# A helical minibinder against adenosine 5'-phosphosulfate reductase

The starting design was a 75-residue minibinder that laid two helices against the loops and helices of its target, adenosine 5'-phosphosulfate reductase.

Target sequence: MAYDQTSATAPGLAARLDAELRDAHPSEILRTAHEHFGDKLALVSSFGAESAVLLHLASRVSPGLPVLFLDTGMLFGQTLDYRKNIAAQFGLTDVRDLRPAFADLATQDPNSDLWRTSVDGCCHIRKVLPLDRALGGFDAWITGRKRFHGGDRLSLPVVEEADGKIKFNPLANWSKAELDAYVAEHDLPAHPLVAQGYASVGCWPCTQPSDDGRSGRWAGQEKTECGIHVARAPGVAPNVGGDI

Starting binder: MSKKEIEEMLDILEDIHRVLIREKQKVHMRKRRNRDNGDDDSDDELQKRLSSQEKIIHSLLYIVNQMIVILLKMQ

The two are predicted to dock like this:
Amino acid sequence: MAYDQTSATAPGLAARLDAELRDAHPSEILRTAHEHFGDKLALVSSFGAESAVLLHLASRVSPGLPVLFLDTGMLFGQTLDYRKNIAAQFGLTDVRDLRPAFADLATQDPNSDLWRTSVDGCCHIRKVLPLDRALGGFDAWITGRKRFHGGDRLSLPVVEEADGKIKFNPLANWSKAELDAYVAEHDLPAHPLVAQGYASVGCWPCTQPSDDGRSGRWAGQEKTECGIHVARAPGVAPNVGGDI
Amino acid sequence: MSKKEIEEMLDILEDIHRVLIREKQKVHMRKRRNRDNGDDDSDDELQKRLSSQEKIIHSLLYIVNQMIVILLKMQ
């Protein structure tokens, strides 16, 4: 197998890495990402209901990996506590809290009520713009997206190019059973709201308990991602799901 | 005011804004919990106090937001 000698931005790199890694274990995908991108690689996490598996896997490969946490200012207190506990327990040494630009809040959402009239506008200023600014320092990033979340999205690649950056989906091939087995094997702590019936955890105004979510309500995450498929202006960050 | 002084004041106002938004969320969730759990007259007095707290928080947010806008225009 010939190794790619090109830079992180070289054409076709995503396709070559995807072919190499499509059947690889998530740990191998993470190690390869680390080897290619070094300090230009970040992981984006919501510290939500399904986030612990990817965070734990990443911590075993590179505890110093920058982890970008979107602190929208509208998260549950339990998520903020969970973020601290997970970072400490897993030994993650570089978790960065990304917050909305204060100018955007002051001019567009001064009372934190925008979610009532424009969920897309709210997510734009609180998630999309802060992530886009943070990703400017990186050539690649890691997400927790999984094919089983999208129902029919069997084509979600392990590696893809989006908006001029390489995106890794190390859990793309994992089933819910594989996730649950990993959680049990490593005794990973659950998000505190999961026991209260929350299958997906994001901002409190846009997060509700599942009425039937413990067995397969992963469509909420895929619908959230599809709902964020608003046309991207240059420099706008890629779509960010709820608890990815 | 210097650019540095404006930035320092904006940092302070951002902290105050964050506290006020957090208190707004707490009051919102307490009102929701009170509505869902209580259906007696005693719960109406709590609901009234929580609504008064919301009004105070909103007034403070308005003032803080106006100060932020003024300072952003000075940059």

All structures and binding changes described here were predicted computationally, not observed.

In the binder's first helix, Glu14 and His17 rested on target Phe102, Ile21 and Lys24 met the target's Asn111–Asp113 stretch, and Gln25, His28 and Met29 gathered around target Trp204. In the second helix, Asn65, Ile68 and Leu72 touched target Pro110, Phe102 and Ala103, respectively. Each candidate was built on the running best, initially this design.

## Around the target's Pro110 loop

Were the binder to take on Arg18→Tyr, the predicted result would be a large loss of binding. Arg18 had no steady target contact, so no lost interaction explained why the variant could not be placed confidently.

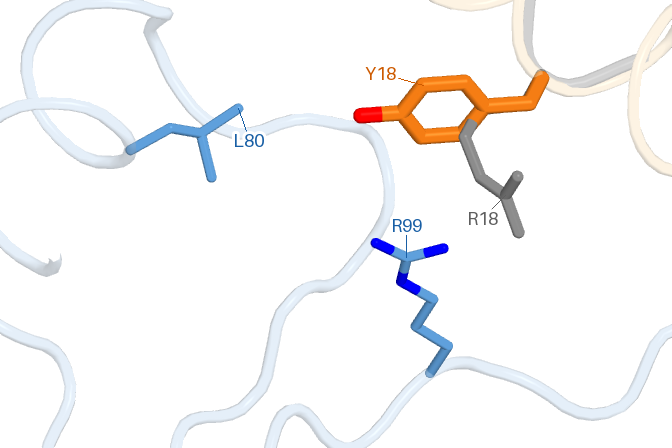
Arg18→Tyr near target Leu80 and Arg99, with the old side chain gray, the new one orange and target residues blue. Each close-up shows one of several predicted models, with close polar atoms joined by dashes; some don't hold up in repeat predictions, and the text doesn't count them.

Consider Met9→Ile + His17→Glu + Gln53→Lys + Leu61→Met, which greatly worsened predicted binding. No reliable pose emerged. Of the replaced residues, only His17 had made firm contacts, with target Phe102 and the Pro110 backbone. Glutamate cannot donate a hydrogen bond to that backbone, one possible cause.

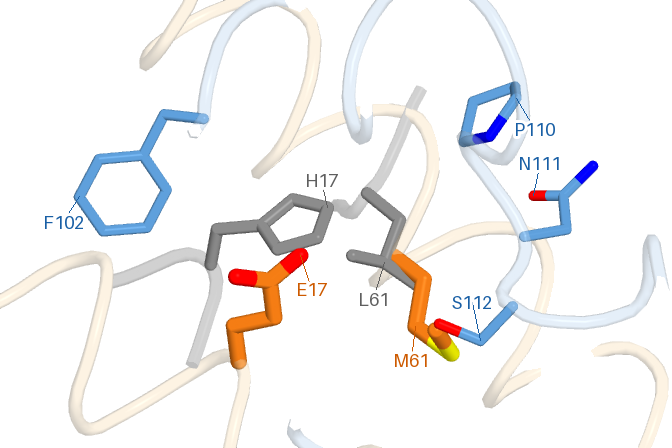
Leu61→Met and His17→Glu beside target Phe102, Pro110, Asn111 and Ser112.

I'd call His17→Arg + Ile21→Tyr + Gln25→Met + Leu61→Tyr a heavy loser in predicted binding. Its placement was uncertain. Larger side chains may have crowded the target loop, and methionine could not reproduce Gln25's hydrogen bond to target Trp204.

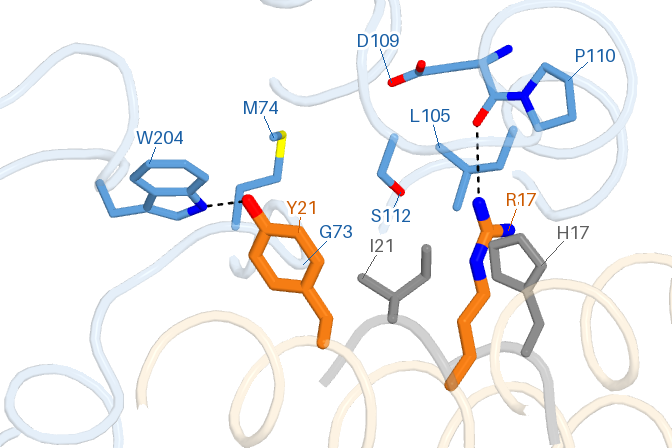
Ile21→Tyr and His17→Arg among target Met74, Pro110, Ser112 and Trp204.

Swapping in Leu13→Pro + Ile21→Val left a weaker predicted binder, with no dependable pose. Proline may have disturbed the first helix, while valine shortened the side chain that had reached target Ser112.

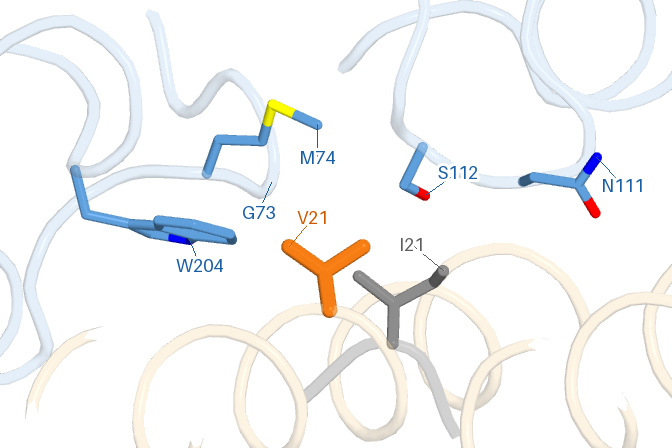
Ile21→Val near target Gly73, Met74 and Ser112.

The Leu61→Ile variant was predicted to bind far less tightly than the running best. Leu61 had only grazed target Pro110 and Asn111, and those contacts did not explain why moving a side-chain branch left the pose unresolved.

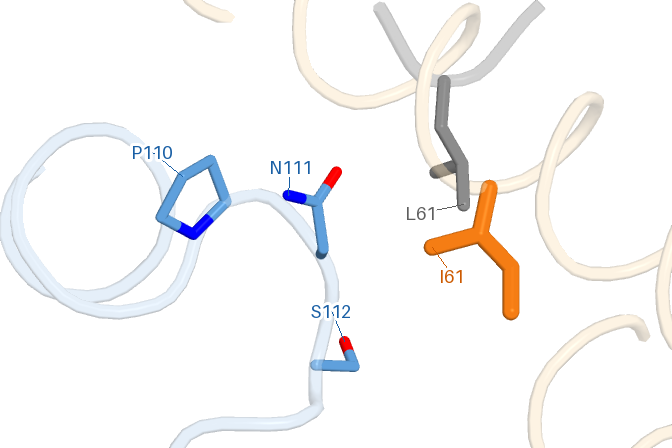
Leu61→Ile beside target Pro110, Asn111 and Ser112.

As a variant of the running best, Leu13→Lys + Lys24→Phe + Leu61→Phe + Ile68→Ala was a much weaker binder in the prediction. It had no trustworthy pose. Phenylalanine could keep neither Lys24's salt bridge to target Asp113 nor its hydrogen bond to the Asn111 backbone, though any of the mutations might have contributed.

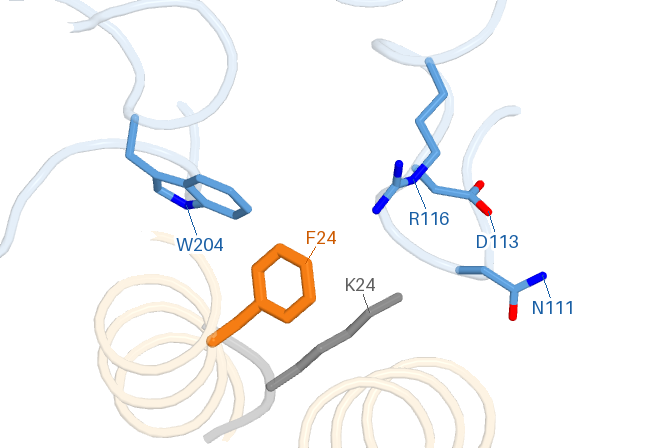
Lys24→Phe with target Asn111, Asp113, Arg116 and Trp204.

## The target's Met74–Gly77 stretch and the first helix

Were the binder to adopt Arg18→Tyr + Ile21→Met + Gln25→Glu + Asn65→Ser, the expected result would be a large improvement in binding. Met21 reached target Met74 as well as Ser112. Glu25 gave up the hydrogen bond to target Trp204 but still lay against it, adding Phe76 and a hydrogen bond to the Gly77 backbone. A carboxylate suits the exposed amide groups at the start of a helix, which may have helped.

Ser65 kept the hydrogen bond to target Pro110 and added contact with Ala106, while binder Arg22 gained a bond to the target's Leu75 backbone. Tyr18, unfavorable alone, merely brushed target Leu80. No mutation could be credited separately, and all four were carried forward.

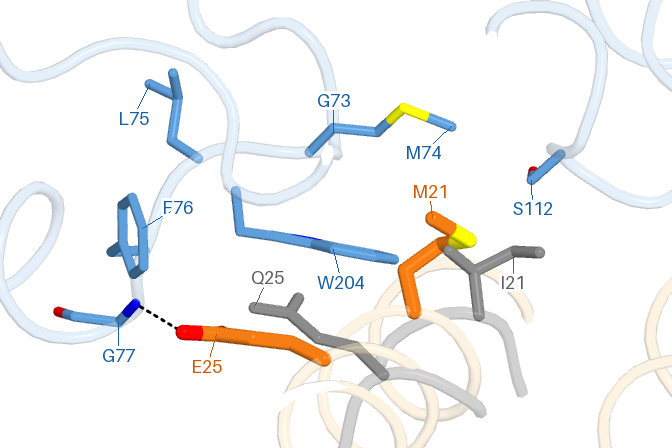
Gln25→Glu and Ile21→Met with target Met74, Phe76, Gly77 and Trp204.

Consider Glu14→Ile, which left predicted binding about the same. Either side chain lay against target Phe102, suggesting that this contact did not need a charge. Glu14 stayed.

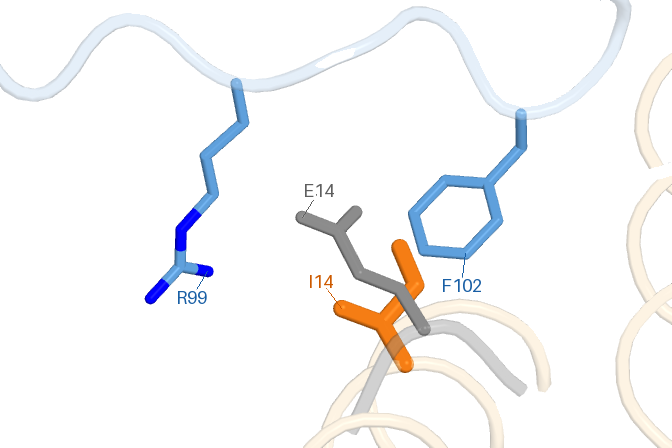
Glu14→Ile beside target Arg99 and Phe102.

I'd call Lys24→Leu a predicted winner for binding. Leucine surrendered the contacts with target Asn111, Ser112 and Asp113 but remained against Trp204, and binder His58 gained a hydrogen bond to the Asn111 backbone. A nonpolar neighbor for the indole ring may have been worth more than the salt bridge. This became the running best.

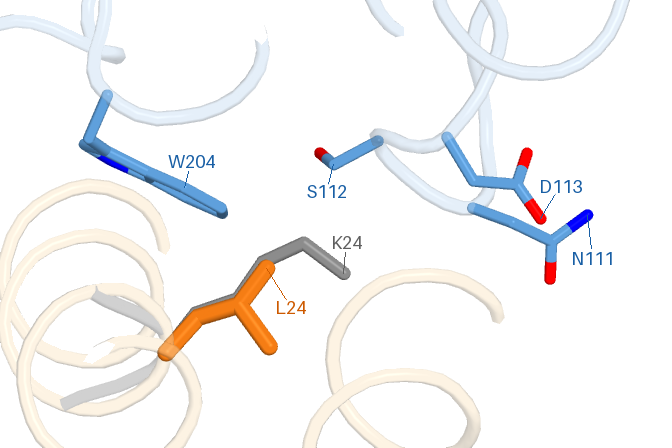
Lys24→Leu among target Asn111, Ser112, Asp113 and Trp204.

## The binder's second helix

Swapping in Glu54→Thr left a roughly equal predicted binder. The salt bridge to target Arg116 disappeared, suggesting that it had contributed little. The mutation was not kept.

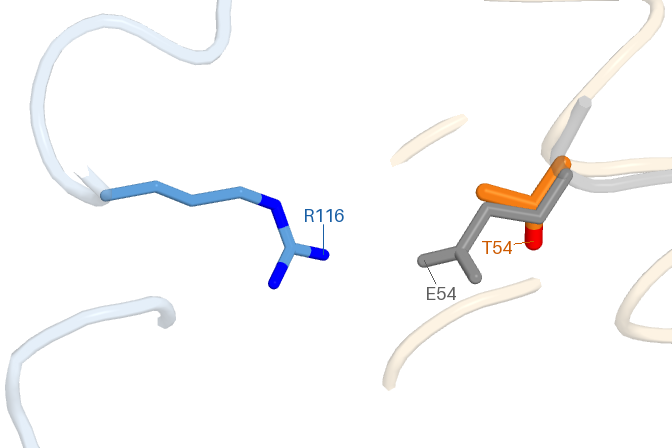
Glu54→Thr near target Arg116.

The Ser65→Leu + Ile68→Ala variant was computed to bind more tightly than the running best. Leu65 traded serine's hydrogen bond for broader packing against target Phe102, Leu105, Ala106 and Pro110, a nonpolar patch suited to leucine. Ala68 touched target Phe102, whereas Ile68 had most recently touched Ala106, and its smaller size may have made room. Binder Leu10 and Leu13 also reached Phe102, and His17 hydrogen-bonded to target Ser112. The pair was carried forward.

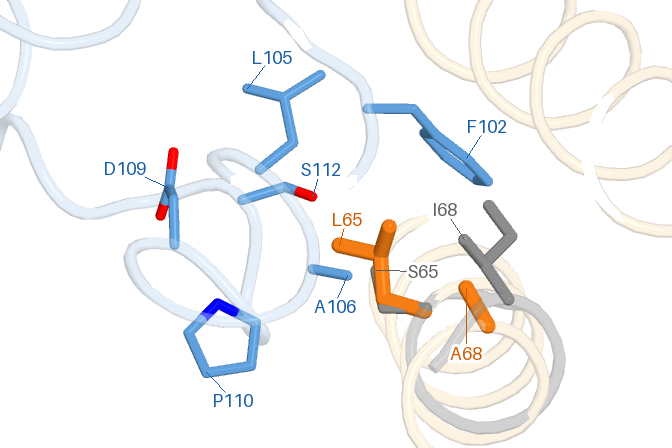
Ser65→Leu + Ile68→Ala with target Phe102, Leu105, Ala106 and Pro110.

## Target Trp204 and its surroundings

As a variant of the running best, Leu13→Met + Glu25→Trp + Glu54→Asp + Leu61→Tyr was a far weaker predicted binder. Trp25 still touched target Trp204 but lost Phe76 and the Gly77 hydrogen bond. Tyr61 bonded to target Ser112, while binder His17 and His58 lost their bonds to that loop. Either disturbance could have mattered.

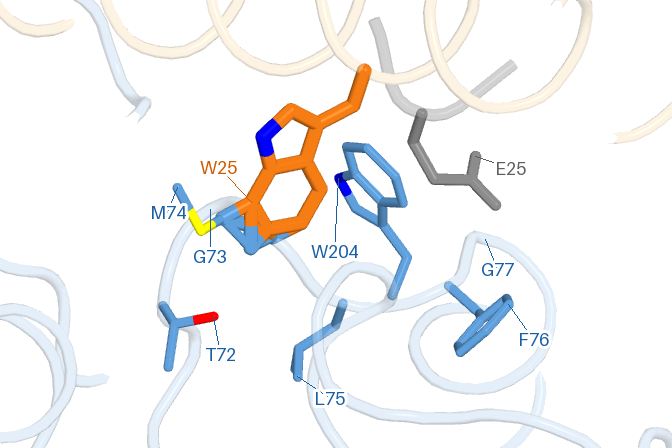
Glu25→Trp beside target Phe76, Gly77 and Trp204.

Were the binder to take on Leu24→Tyr + Arg32→Ile, predicted binding would hardly change. Tyr24 preserved the contact with target Trp204. Ile32 lost arginine's hydrogen bonds to target Tyr198 and the Trp204 and Thr207 backbones, so these were perhaps dispensable, or offset by the tyrosine. Neither mutation was kept.

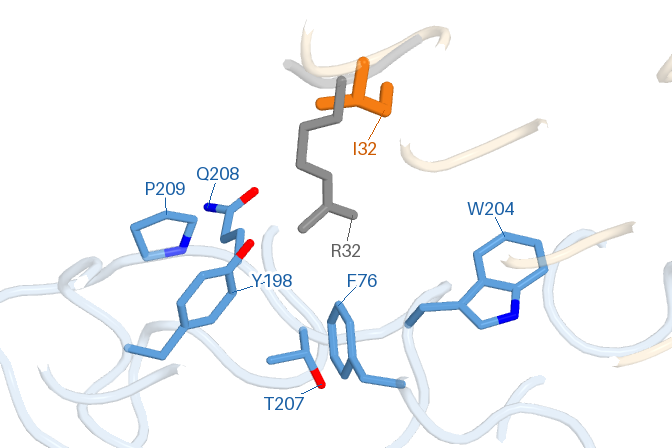
Arg32→Ile near target Tyr198, Trp204 and Thr207.

Consider Met21→Leu + Arg32→Tyr + Glu54→Tyr + Leu65→Lys, which sharply worsened modelled binding. No convincing pose was found. Lys65 would have brought a charge into the target's nonpolar Phe102 patch, a plausible penalty, and Leu21 may have fitted target Gly73 and Met74 less well than flexible methionine.

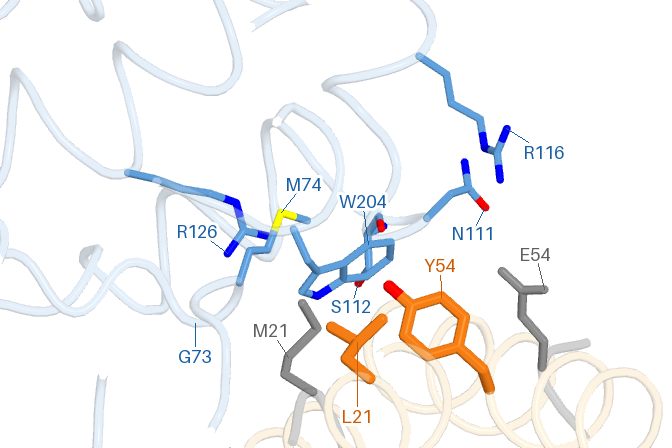
Met21→Leu and Glu54→Tyr laid onto the earlier pose, with target Gly73, Met74 and Arg116.

I'd call Leu24→Ile + Glu25→Val + His58→Tyr + Gln66→Met a loser for predicted binding, by a wide margin. The pose shifted, and Ile24 lost the contact with target Trp204. Val25 met target Met74 and Pro205 instead of Phe76, Gly77 and Trp204, although Tyr58 retained the bond to target Asn111. Losing glutamate's hold may have let the helix slide.

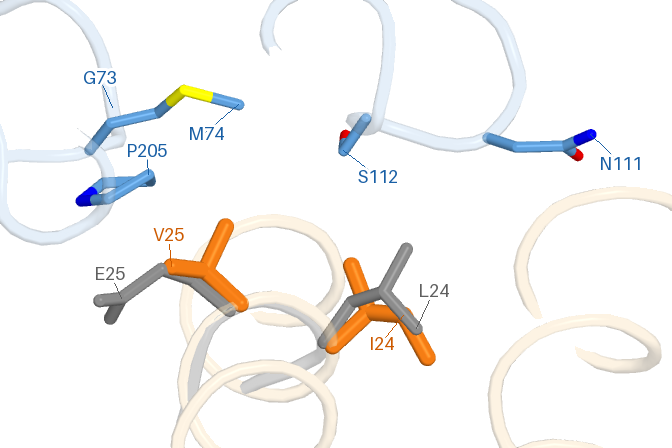
Glu25→Val and Leu24→Ile near target Met74, Ser112 and Pro205, with the old binder laid onto the new pose.

Swapping in Glu25→Gln + Arg32→Gln + Leu61→Met + Ala68→Val left a much weaker predicted binder. Gln25 kept its packing but lacked the bond to target Gly77, and Gln32 lost arginine's hydrogen bonds. Val68 still touched target Phe102, but binder Leu10 and Leu13 no longer did. Both ends of the interface may therefore have suffered.

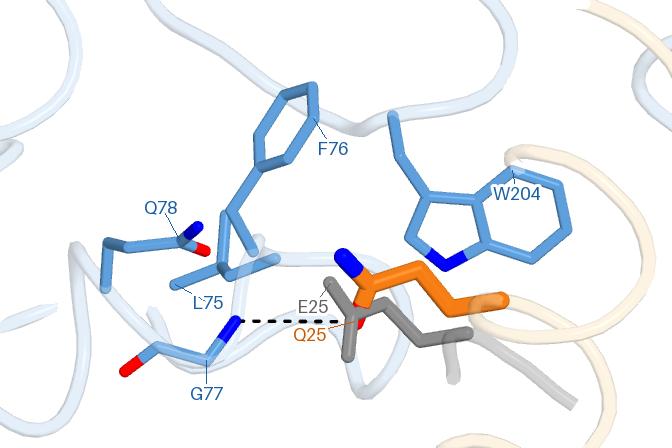
Glu25→Gln with target Phe76, Gly77, Gln78 and Trp204.

The Tyr18→Asn + Arg22→Gly + Glu25→Val + Leu61→Tyr variant was predicted to bind far less tightly than the running best. Tyr18 had by then acquired a hydrogen bond to target Asp71, which asparagine lost. Gly22 abandoned target Leu75 and Leu80, Val25 lost target Phe76 and Gly77, and the pose moved. These losses probably acted together.

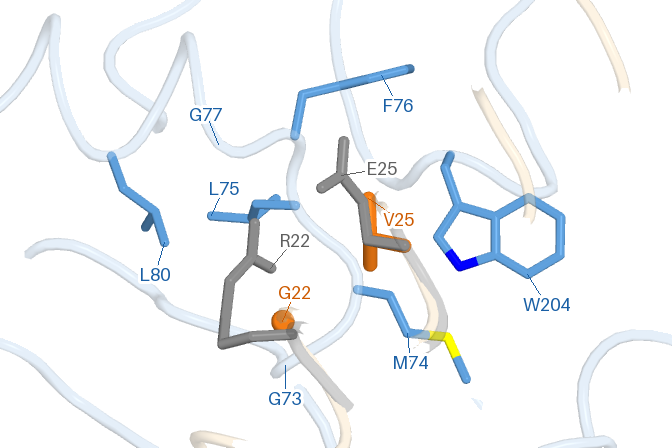
Glu25→Val and Arg22→Gly beside target Leu75, Phe76, Gly77 and Leu80.

## The whole interface

The best design overall was the candidate that added Ser65→Leu + Ile68→Ala, and its predicted binding was far better than the start's. Relative to the start, it carried Arg18→Tyr + Ile21→Met + Lys24→Leu + Gln25→Glu + Asn65→Leu + Ile68→Ala.

Final binder: MSKKEIEEMLDILEDIHYVLMRELEKVHMRKRRNRDNGDDDSDDELQKRLSSQEKIIHSLLYIVLQMAVILLKMQ

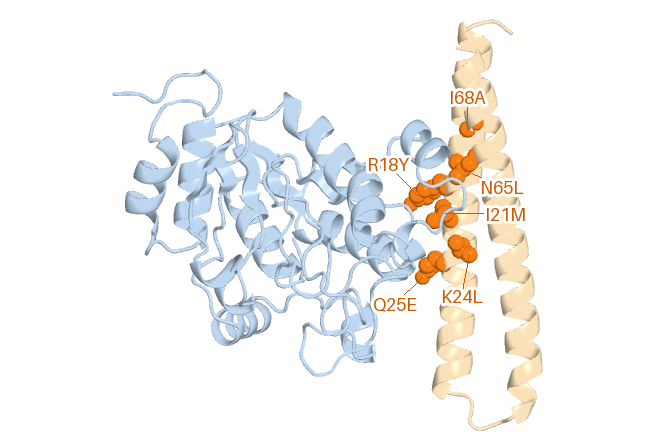
The final complex, with the target pale blue, the binder pale orange and side chains that differ from the start as orange spheres.

The predictions favored nonpolar cover for two target rings. Around Phe102, that meant leucine at binder position 65 paired with a small residue at 68, supported by Leu10, Leu13 and His17. Against Trp204, it meant leucine rather than lysine at binder position 24. They also favored designs with a flexible Met21 against target Met74 and hydrogen bonds from binder Glu25, Arg22, Tyr18 and His17 to target Gly77, Leu75, Asp71 and Ser112, respectively.

Binder positions 14 and 54, and perhaps 32, tolerated change. The predictions argued against replacing binder Glu25, His17 or Leu61, putting proline in the first helix, or placing a charge at position 65, although among these only a Leu61 replacement was tested alone.